Minibinder variants against a Streptomyces RelE/ParE family toxin

The target is a type II toxin-antitoxin system RelE/ParE family toxin from Streptomyces.

Target sequence: MSFDDLWVWEYVFHAEDEISYSRLVRDEVKDIADQLVEMANLGIDPAELGEPTSGTARRHDLPCGGWFTTQSLPYSRPPLLAVVEVVPPFHPL

Starting binder sequence: LRELIKALEEIIEKIKKAKNADDLLPLVKEAIKKTKENGQIVPEALDFFIRQWQQVKEEGGDEEGFFKRSARFLILNLGDMIEKLKREL

This is the structural model for those sequences.
């Protein structure tokens, strides 16, 4: 088994900071992102999961009503599912 | 496509030498420009960097943390683009 063949996910840019105050949103993103990585490790292309955008990213709705956006980097080592944006359902104030 | 690959490789080397997110901004814009000029689809993540850097500056967020995470990711993203382009040659 090659460690380099297993997909991982991570927040990039400012995405995690936008939701640092909300355990609910963080838990939902983690739950879905973990599932996306699990499917990718079974051979399902994560760039084909979720809702299409105008570019190469994919949108994933959250049970709470928000969404997050992923960019897949299949040629990275390890292959990376990057969470590039999170949009929570609640106004911060 | 070979010209785009070379341009992206040069941009990656400049990102490695960047000291802050303001140094990254013109490099990301150059990558977007070169990608469009060569008829290739620009990864939306490059646009997200530009928008989110503006937000961090306006809100007084963690600029150093943003820079380090972004520089690492941008190098990975451009490297991924380069590998995809090489496979299409």
């Amino acid at each position: 088994m090659s460690f380099d063949d297993l997909w991982v996910w991570e927040y990039v840019f400012h995405a995690e900071d936008e939701i640092s105050y909300s355990r609910l949103v963080r838990d939902e993103v983690k739950d879905i992102a973990d599932q996306l990585v699990e499917m990718a490790n079974l051979g399902i292309d994560p760039a084909e999961l979720g809702e299409p955008t105008s570019g190469t990213a994919r949108r994933h709705d959250l049970p709470c009503g928000g969404w997050f956006t992923t960019q897949s980097l299949p040629y990275s080592r390890p292959p990376l599912l990057a969470v590039v944006e999170v949009v929570p359902p609640f106004h911060p104030l | 496509l070979r010209e785009l690959i070379k341009a992206l490789e040069e941009i990656i080397e400049k990102i490695k030498k960047a000291k802050n997110a303001d140094d990254l901004l013109p490099l990301v814009k150059e990558a977007i420009k070169k990608t469009k000029e060569n008829g290739q689809i620009v990864p939306e993540a490059l646009d997200f960097f530009i928008r989110q850097w503006q937000q961090v500056k306006e809100e007084g967020g963690d600029e150093e943390g943003f820079f380090k995470r972004s520089a690492r990711f941008l190098i990975l993203n451009l490297g991924d683009m380069i590998e995809k382009l090489k496979r299409e040659l």

All structures and binding effects described here are predicted by computation, not measured in an experiment.

Trial 1. Phe73Asp, in helix 4 of the binder, is strongly disfavored by the calculation. The phenylalanine rests on a hydrophobic patch formed by target Val12, Phe13, Leu73, Leu80 and Ala82. With aspartate, the binder sits in a different pose and position 73 touches only target Thr56. A small, charged side chain probably cannot cover this patch and is costly to bury there. The starting design remains the template, the best design so far, on which each change is made.

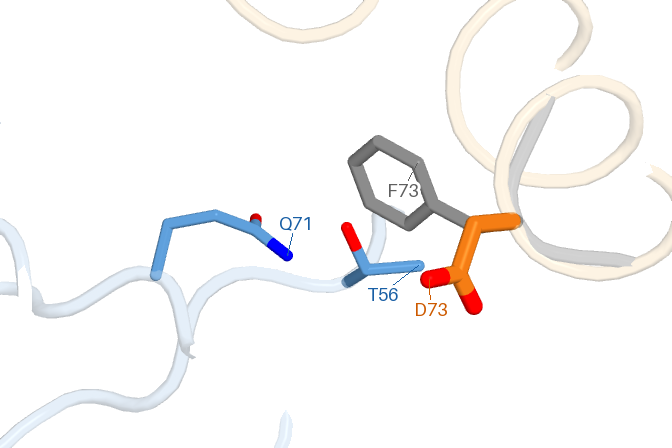
Phe73Asp with target Thr56 and Gln71, the old binder overlaid on the new pose, showing the old side chain in gray, the new one in orange and target residues in blue. In every panel, a dashed line is a polar contact in that particular model; the text follows the consensus of the predictions, so the two can differ.

Trial 2. Leu76Asp, also in helix 4, is heavily disfavored. The leucine only grazes target Leu73, Ser76 and Leu80, yet the aspartate variant cannot be placed reliably on the target. Such light contacts hardly explain so large an effect. The cost may come from putting a charge beside the hydrophobic patch or from weakening the binder's helix.

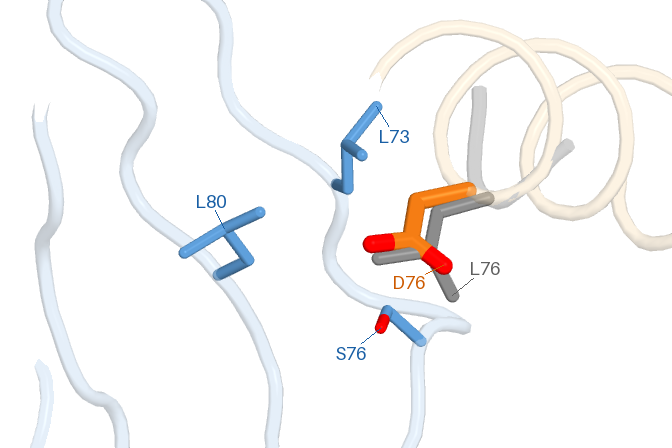
Leu76Asp overlaid on the template's pose, with target Leu73, Ser76 and Leu80.

Trial 3. The change is Asp80Ile, a turn further along helix 4, and the calculation disfavors it by a wide margin. The aspartate lies against target Leu73 and Tyr75 and forms a hydrogen bond to the backbone of Tyr75. With isoleucine, no dependable model of the complex emerges. Although the neighboring side chains are largely nonpolar, this site seems to need a partner for the target backbone, which an isoleucine side chain cannot supply.

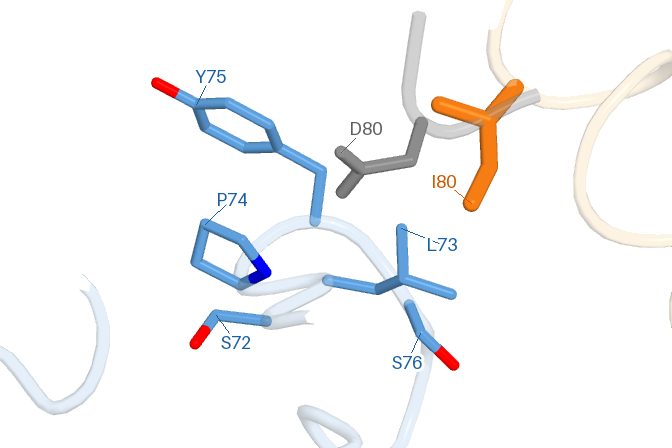
Asp80Ile beside the target stretch from Ser72 to Ser76.

Trial 4. Leu74Pro in helix 4 is strongly disfavored. Neither residue has a stable contact with the target, but the interface changes at helix 3. Binder Glu44 loses its hydrogen bond to target Thr53 and its contact with Ala57, while gaining packing against Ser54, and binder Ala45 parts from target Phe13. Proline lacks the amide hydrogen that a helix relies on, so it likely distorts helix 4 and disturbs the neighboring helix.

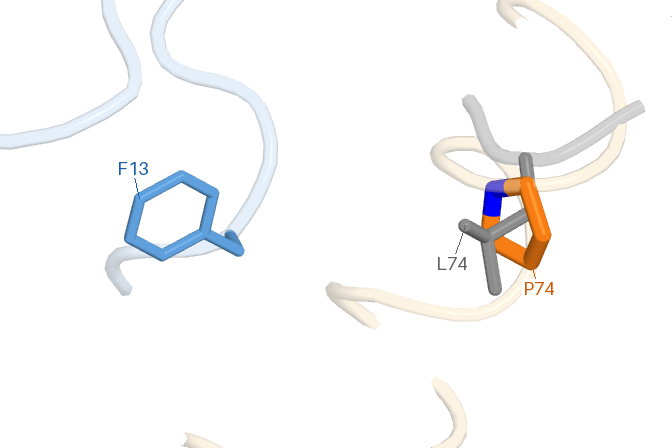
Leu74Pro, shown with target Phe13.

Trial 5. Glu83Val, near the end of helix 4, leaves the prediction essentially unchanged. Glutamate and valine both lean on target Tyr75, which suggests that this contact needs only some side-chain surface and no negative charge. The template keeps Glu83.

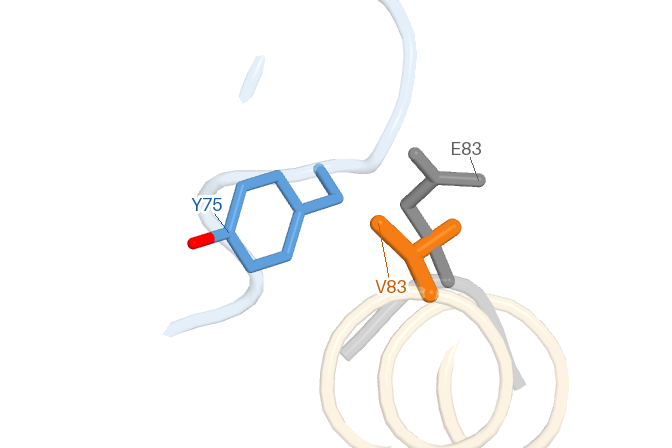
Glu83Val next to target Tyr75.

Trial 6. Asp80Phe places an aromatic ring on helix 4 and is sharply disfavored by the calculation. In place of the aspartate's contacts with target Leu73 and Tyr75, there is no trustworthy bound arrangement. A branched and an aromatic hydrophobe now give the same result. Loss of the hydrogen bond to the target backbone is a plausible common cause, although added bulk could also contribute.

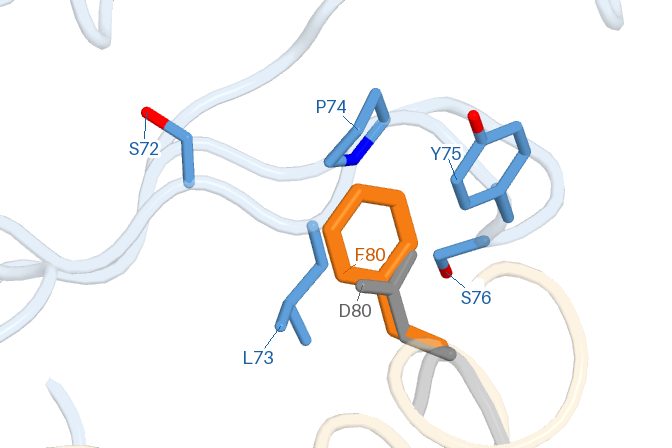
Asp80Phe superimposed on the template's pose, with target Leu73, Pro74, Tyr75 and the flanking serines.

Trial 7. Phe48Thr, in helix 3, is neither favored nor disfavored. The phenylalanine spans target Phe13, Thr69, Val84 and Glu85, whereas threonine reaches only Phe13 and Val84. Binder Ala45 also loses touch with target Gln71. The ring's extra reach apparently adds little, so a residue with broad contacts need not be essential. Phe48 stays in the template.

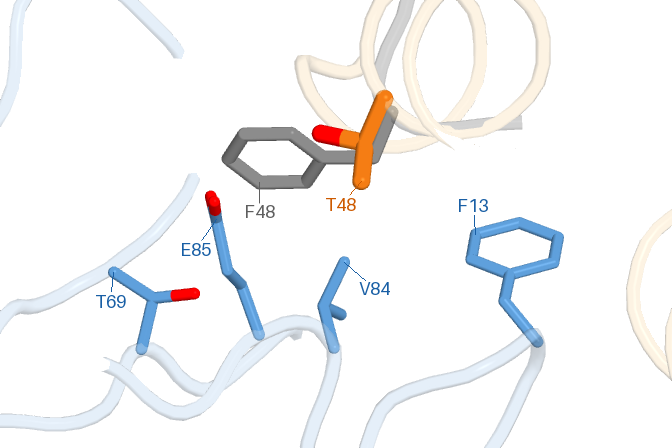
Phe48Thr with target Phe13, Thr69, Val84 and Glu85.

Trial 8. Glu44Asp shortens an acidic side chain in helix 3, and the calculation favors it. The glutamate hydrogen-bonds to target Thr53 and Ser54 and lies against Gly55 and Ala57. Aspartate gives up Ser54 but keeps the rest, adds packing against Thr56, and bonds to the backbone of Thr56 and Ala57. Its own backbone bonds to target Thr56 and Gln71, and that of binder Ala45 also bonds to Gln71. The shorter side chain may let the helix settle more snugly against this target loop. This variant becomes the template.

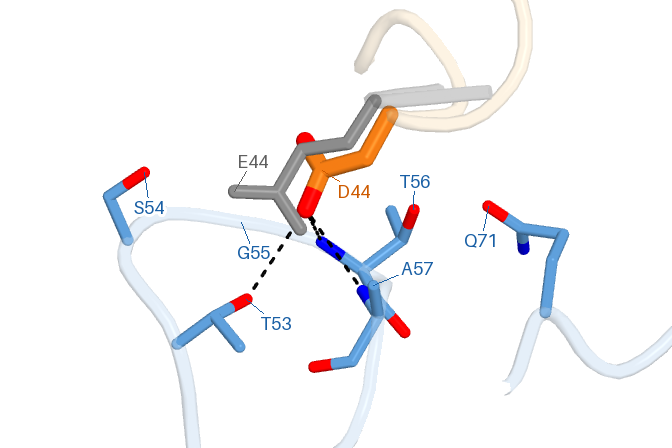
Glu44Asp with the target loop from Thr53 to Ala57 and target Gln71.

Trial 9. With Phe48Ile, the calculation shows no clear preference relative to the new template. Isoleucine retains target Phe13, Val84 and Glu85 and loses Thr69. Nearby, binder Ile41 comes to rest on target Gly55 and Thr56. Binder Asp44 gains a hydrogen bond to the Gly55 backbone, while losing its packing against Thr56 and its own backbone bonds to target Thr56 and Gln71. As with threonine, a smaller side chain that still meets Phe13 and Val84 seems sufficient. The change is not carried forward.

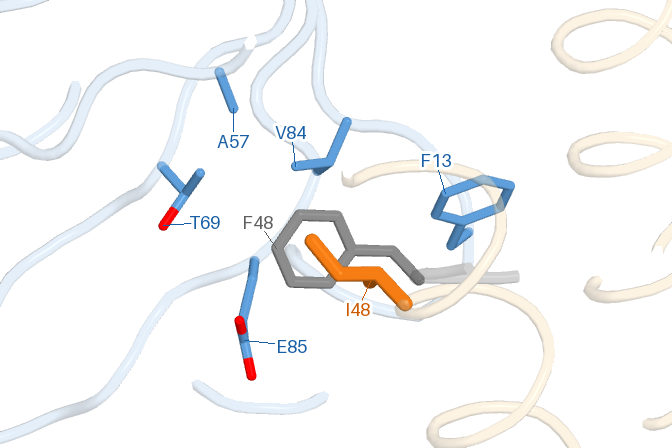
Phe48Ile among target Phe13, Ala57, Thr69, Val84 and Glu85.

Trial 10. Asn77Leu, in helix 4, is favored by the calculation. Asparagine touches only target Leu73, while leucine reaches Gln71 as well. A nonpolar side chain probably suits this edge of the hydrophobic patch, and leucine is also the better helix former. Elsewhere, binder Ile41 gains contact with target Gly55 and Thr56, and binder Asp44 loses its Thr56 packing and its own backbone bonds to target Thr56 and Gln71. Binder Asp62 ends up near the like-charged target Glu18. The template now carries both Asp44 and Leu77.

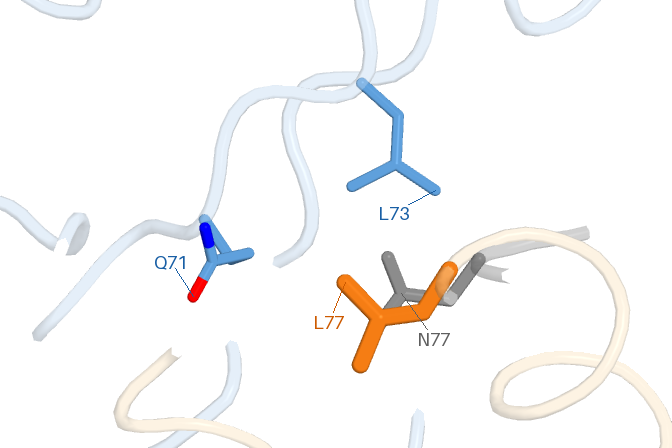
Asn77Leu beside target Gln71 and Leu73.

Trial 11. Arg72His, in helix 4, comes out about level with the template. The arginine forms a salt bridge with target Glu10, and histidine makes no lasting contact in its place. That ion pair appears to contribute little, perhaps because water competes well for both charges. Arg72 is retained.

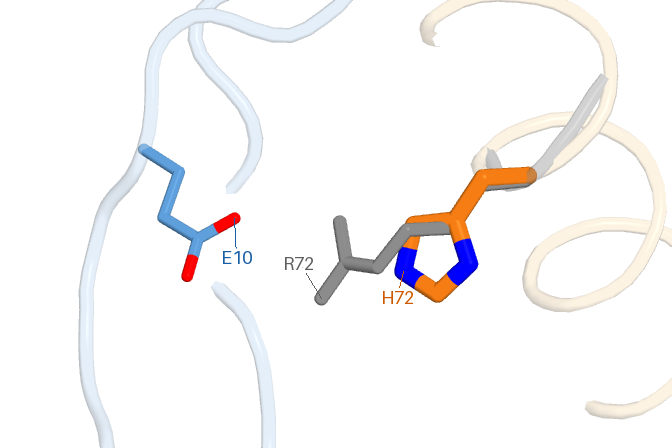
Arg72His with target Glu10.

Trial 12. Arg69Glu reverses a charge in helix 4 and is strongly disfavored. In the template, the arginine hydrogen-bonds to the backbone of target Phe13, lies along His14 and Ala15, and forms a salt bridge with Glu18. The glutamate variant has no convincing placement on the target. Glutamate cannot donate that hydrogen bond and would likely repel Glu18, though this trial does not separate the two effects.

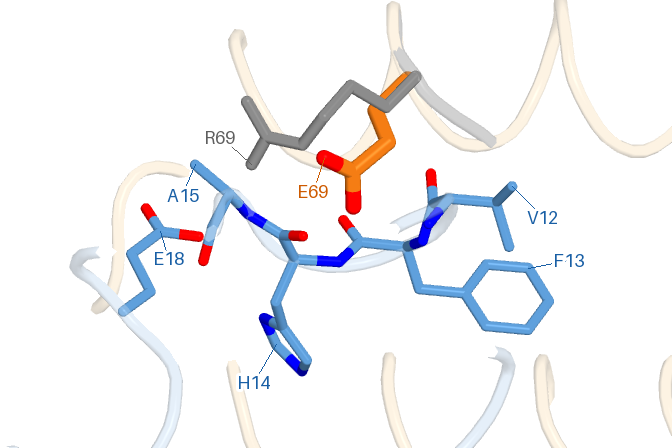
Arg69Glu overlaid on the template's pose, with target Val12, Phe13, His14, Ala15 and Glu18.

Trial 13. Asp44Gly removes a helix 3 side chain and makes little difference to the calculation. The aspartate's contacts with target Thr53, Gly55, Thr56 and Ala57 give way to a hydrogen bond from the glycine backbone to target Gln71. Binder Asp47 gains a bond to target Ser54, binder Phe73 touches target Leu80, and binder Ile41 leaves Thr56. This qualifies trial 8: that gain may owe more to removing the long glutamate than to aspartate's hydrogen bonds, or the new contacts may compensate here. The template keeps Asp44.

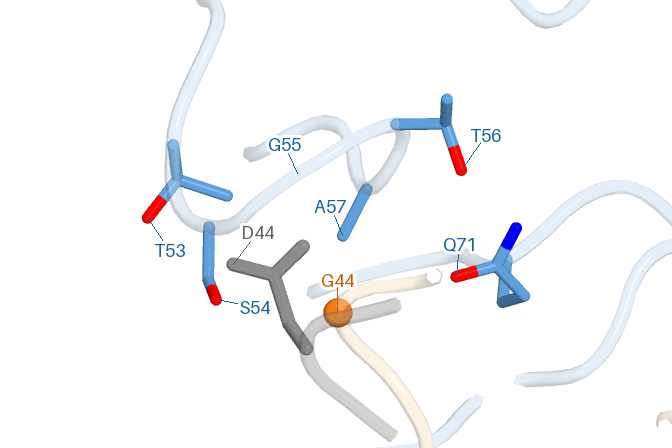
Asp44Gly with target Gln71 and the target loop spanning Thr53 to Ala57.

Trial 14. Phe66Arg, early in helix 4, is disfavored by the calculation. Both side chains lie against target Phe13 and His14, and arginine adds a hydrogen bond to the Phe13 backbone and a salt bridge with target Glu18. The contacts alone therefore do not explain the result. Possibly an aromatic ring fits better against the target's rings, and the new polar bonds do not repay the cost of partly burying a charge.

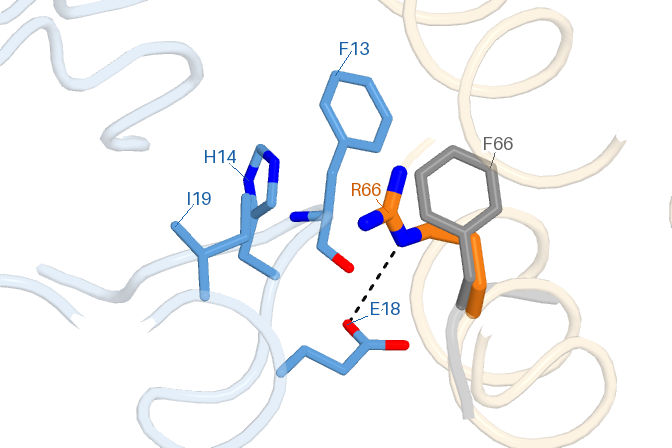
Phe66Arg with target Phe13, His14, Glu18 and Ile19.

Trial 15. Lys84Ala, late in helix 4, is effectively neutral. Lysine touches target Pro74 and Tyr75, while alanine keeps only Tyr75, and binder Phe73 picks up target Leu80. Neither the length nor the charge of the lysine seems necessary. The change is not adopted.

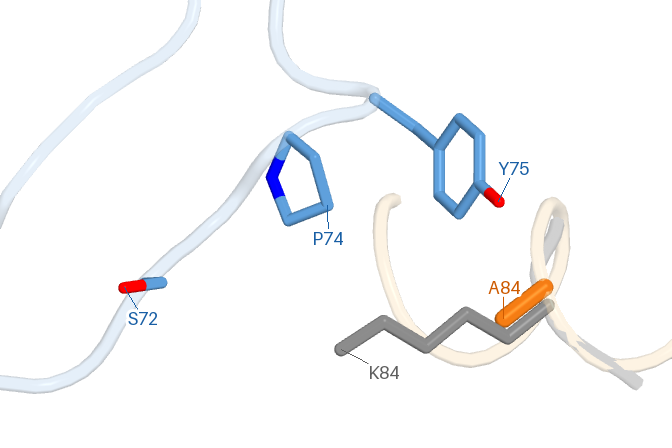
Lys84Ala near target Ser72, Pro74 and Tyr75.

Trial 16. Ile41Gln, in the binder loop before helix 3, is neither favored nor disfavored by the calculation. Isoleucine rests on target Gly55 and Thr56, and glutamine on Thr56 alone. Binder Asp44 regains its backbone bonds to target Thr56 and Gln71, binder Phe73 reaches target Leu80, and binder Leu77 loses Gln71. These shifts may offset one another or simply matter little. Ile41 stays.

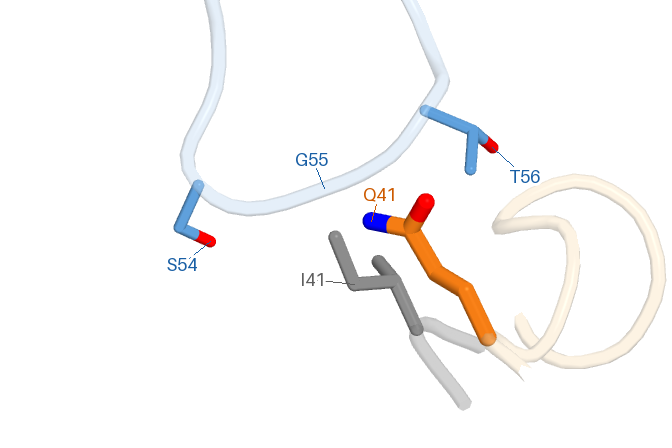
Ile41Gln beside target Ser54, Gly55 and Thr56.

Trial 17. For Arg87Met, at the end of helix 4, the calculated outcome is about the same as for the template. Both long side chains lie against target Tyr75. As at binder positions 83 and 84, the contact survives removal of the charge, which suggests that it depends mainly on the nonpolar part of the side chain. The template is unchanged.

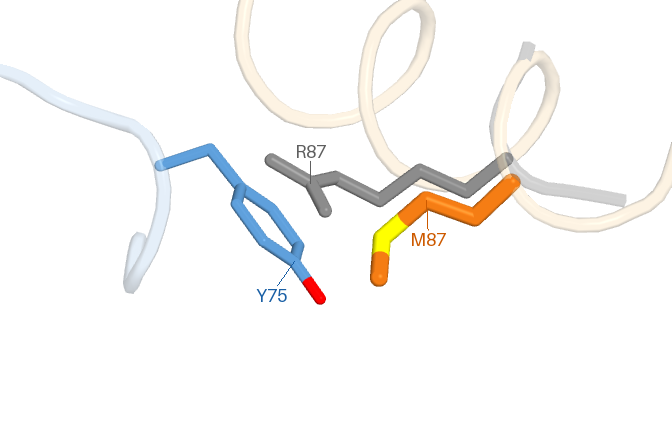
Arg87Met next to target Tyr75.

The best design of the series is the template from trial 10, which carries Glu44Asp and Asn77Leu. The calculation strongly favors it over the starting design and models its interface with confidence.

Final binder sequence: LRELIKALEEIIEKIKKAKNADDLLPLVKEAIKKTKENGQIVPDALDFFIRQWQQVKEEGGDEEGFFKRSARFLILLLGDMIEKLKREL

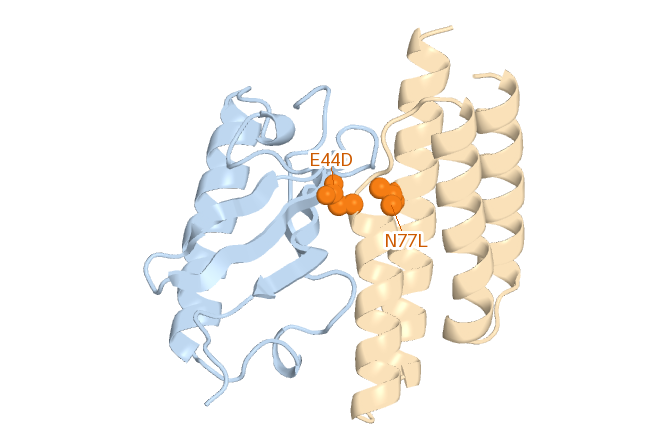
The whole final complex, with the target in pale blue, the binder in pale orange and the changed side chains, Asp44 and Leu77, as orange spheres.

Against this target, the predictions favor a binder whose helix 4 pairs a hydrophobic center with polar anchors on either side. At the center, binder Phe73 covers the patch around target Val12, Phe13, Leu73 and Ala82. Leucine is preferred to asparagine at binder position 77, and phenylalanine to arginine at 66. The anchors both reach the target backbone: binder Arg69 bonds to Phe13 while pairing with target Glu18, and binder Asp80 bonds to Tyr75. On helix 3, a short residue at position 44 suits the target loop from Thr53 to Ala57, with aspartate favored over glutamate and glycine doing about as well as aspartate.

Binder positions 41, 48, 72, 83, 84 and 87 tolerate the single changes tried, with no clear gain in predicted binding. The calculations argue against an acidic residue at 69, 73 or 76, a bulky hydrophobe at 80, and proline within helix 4, even at a position such as 74 that has no steady contact with the target.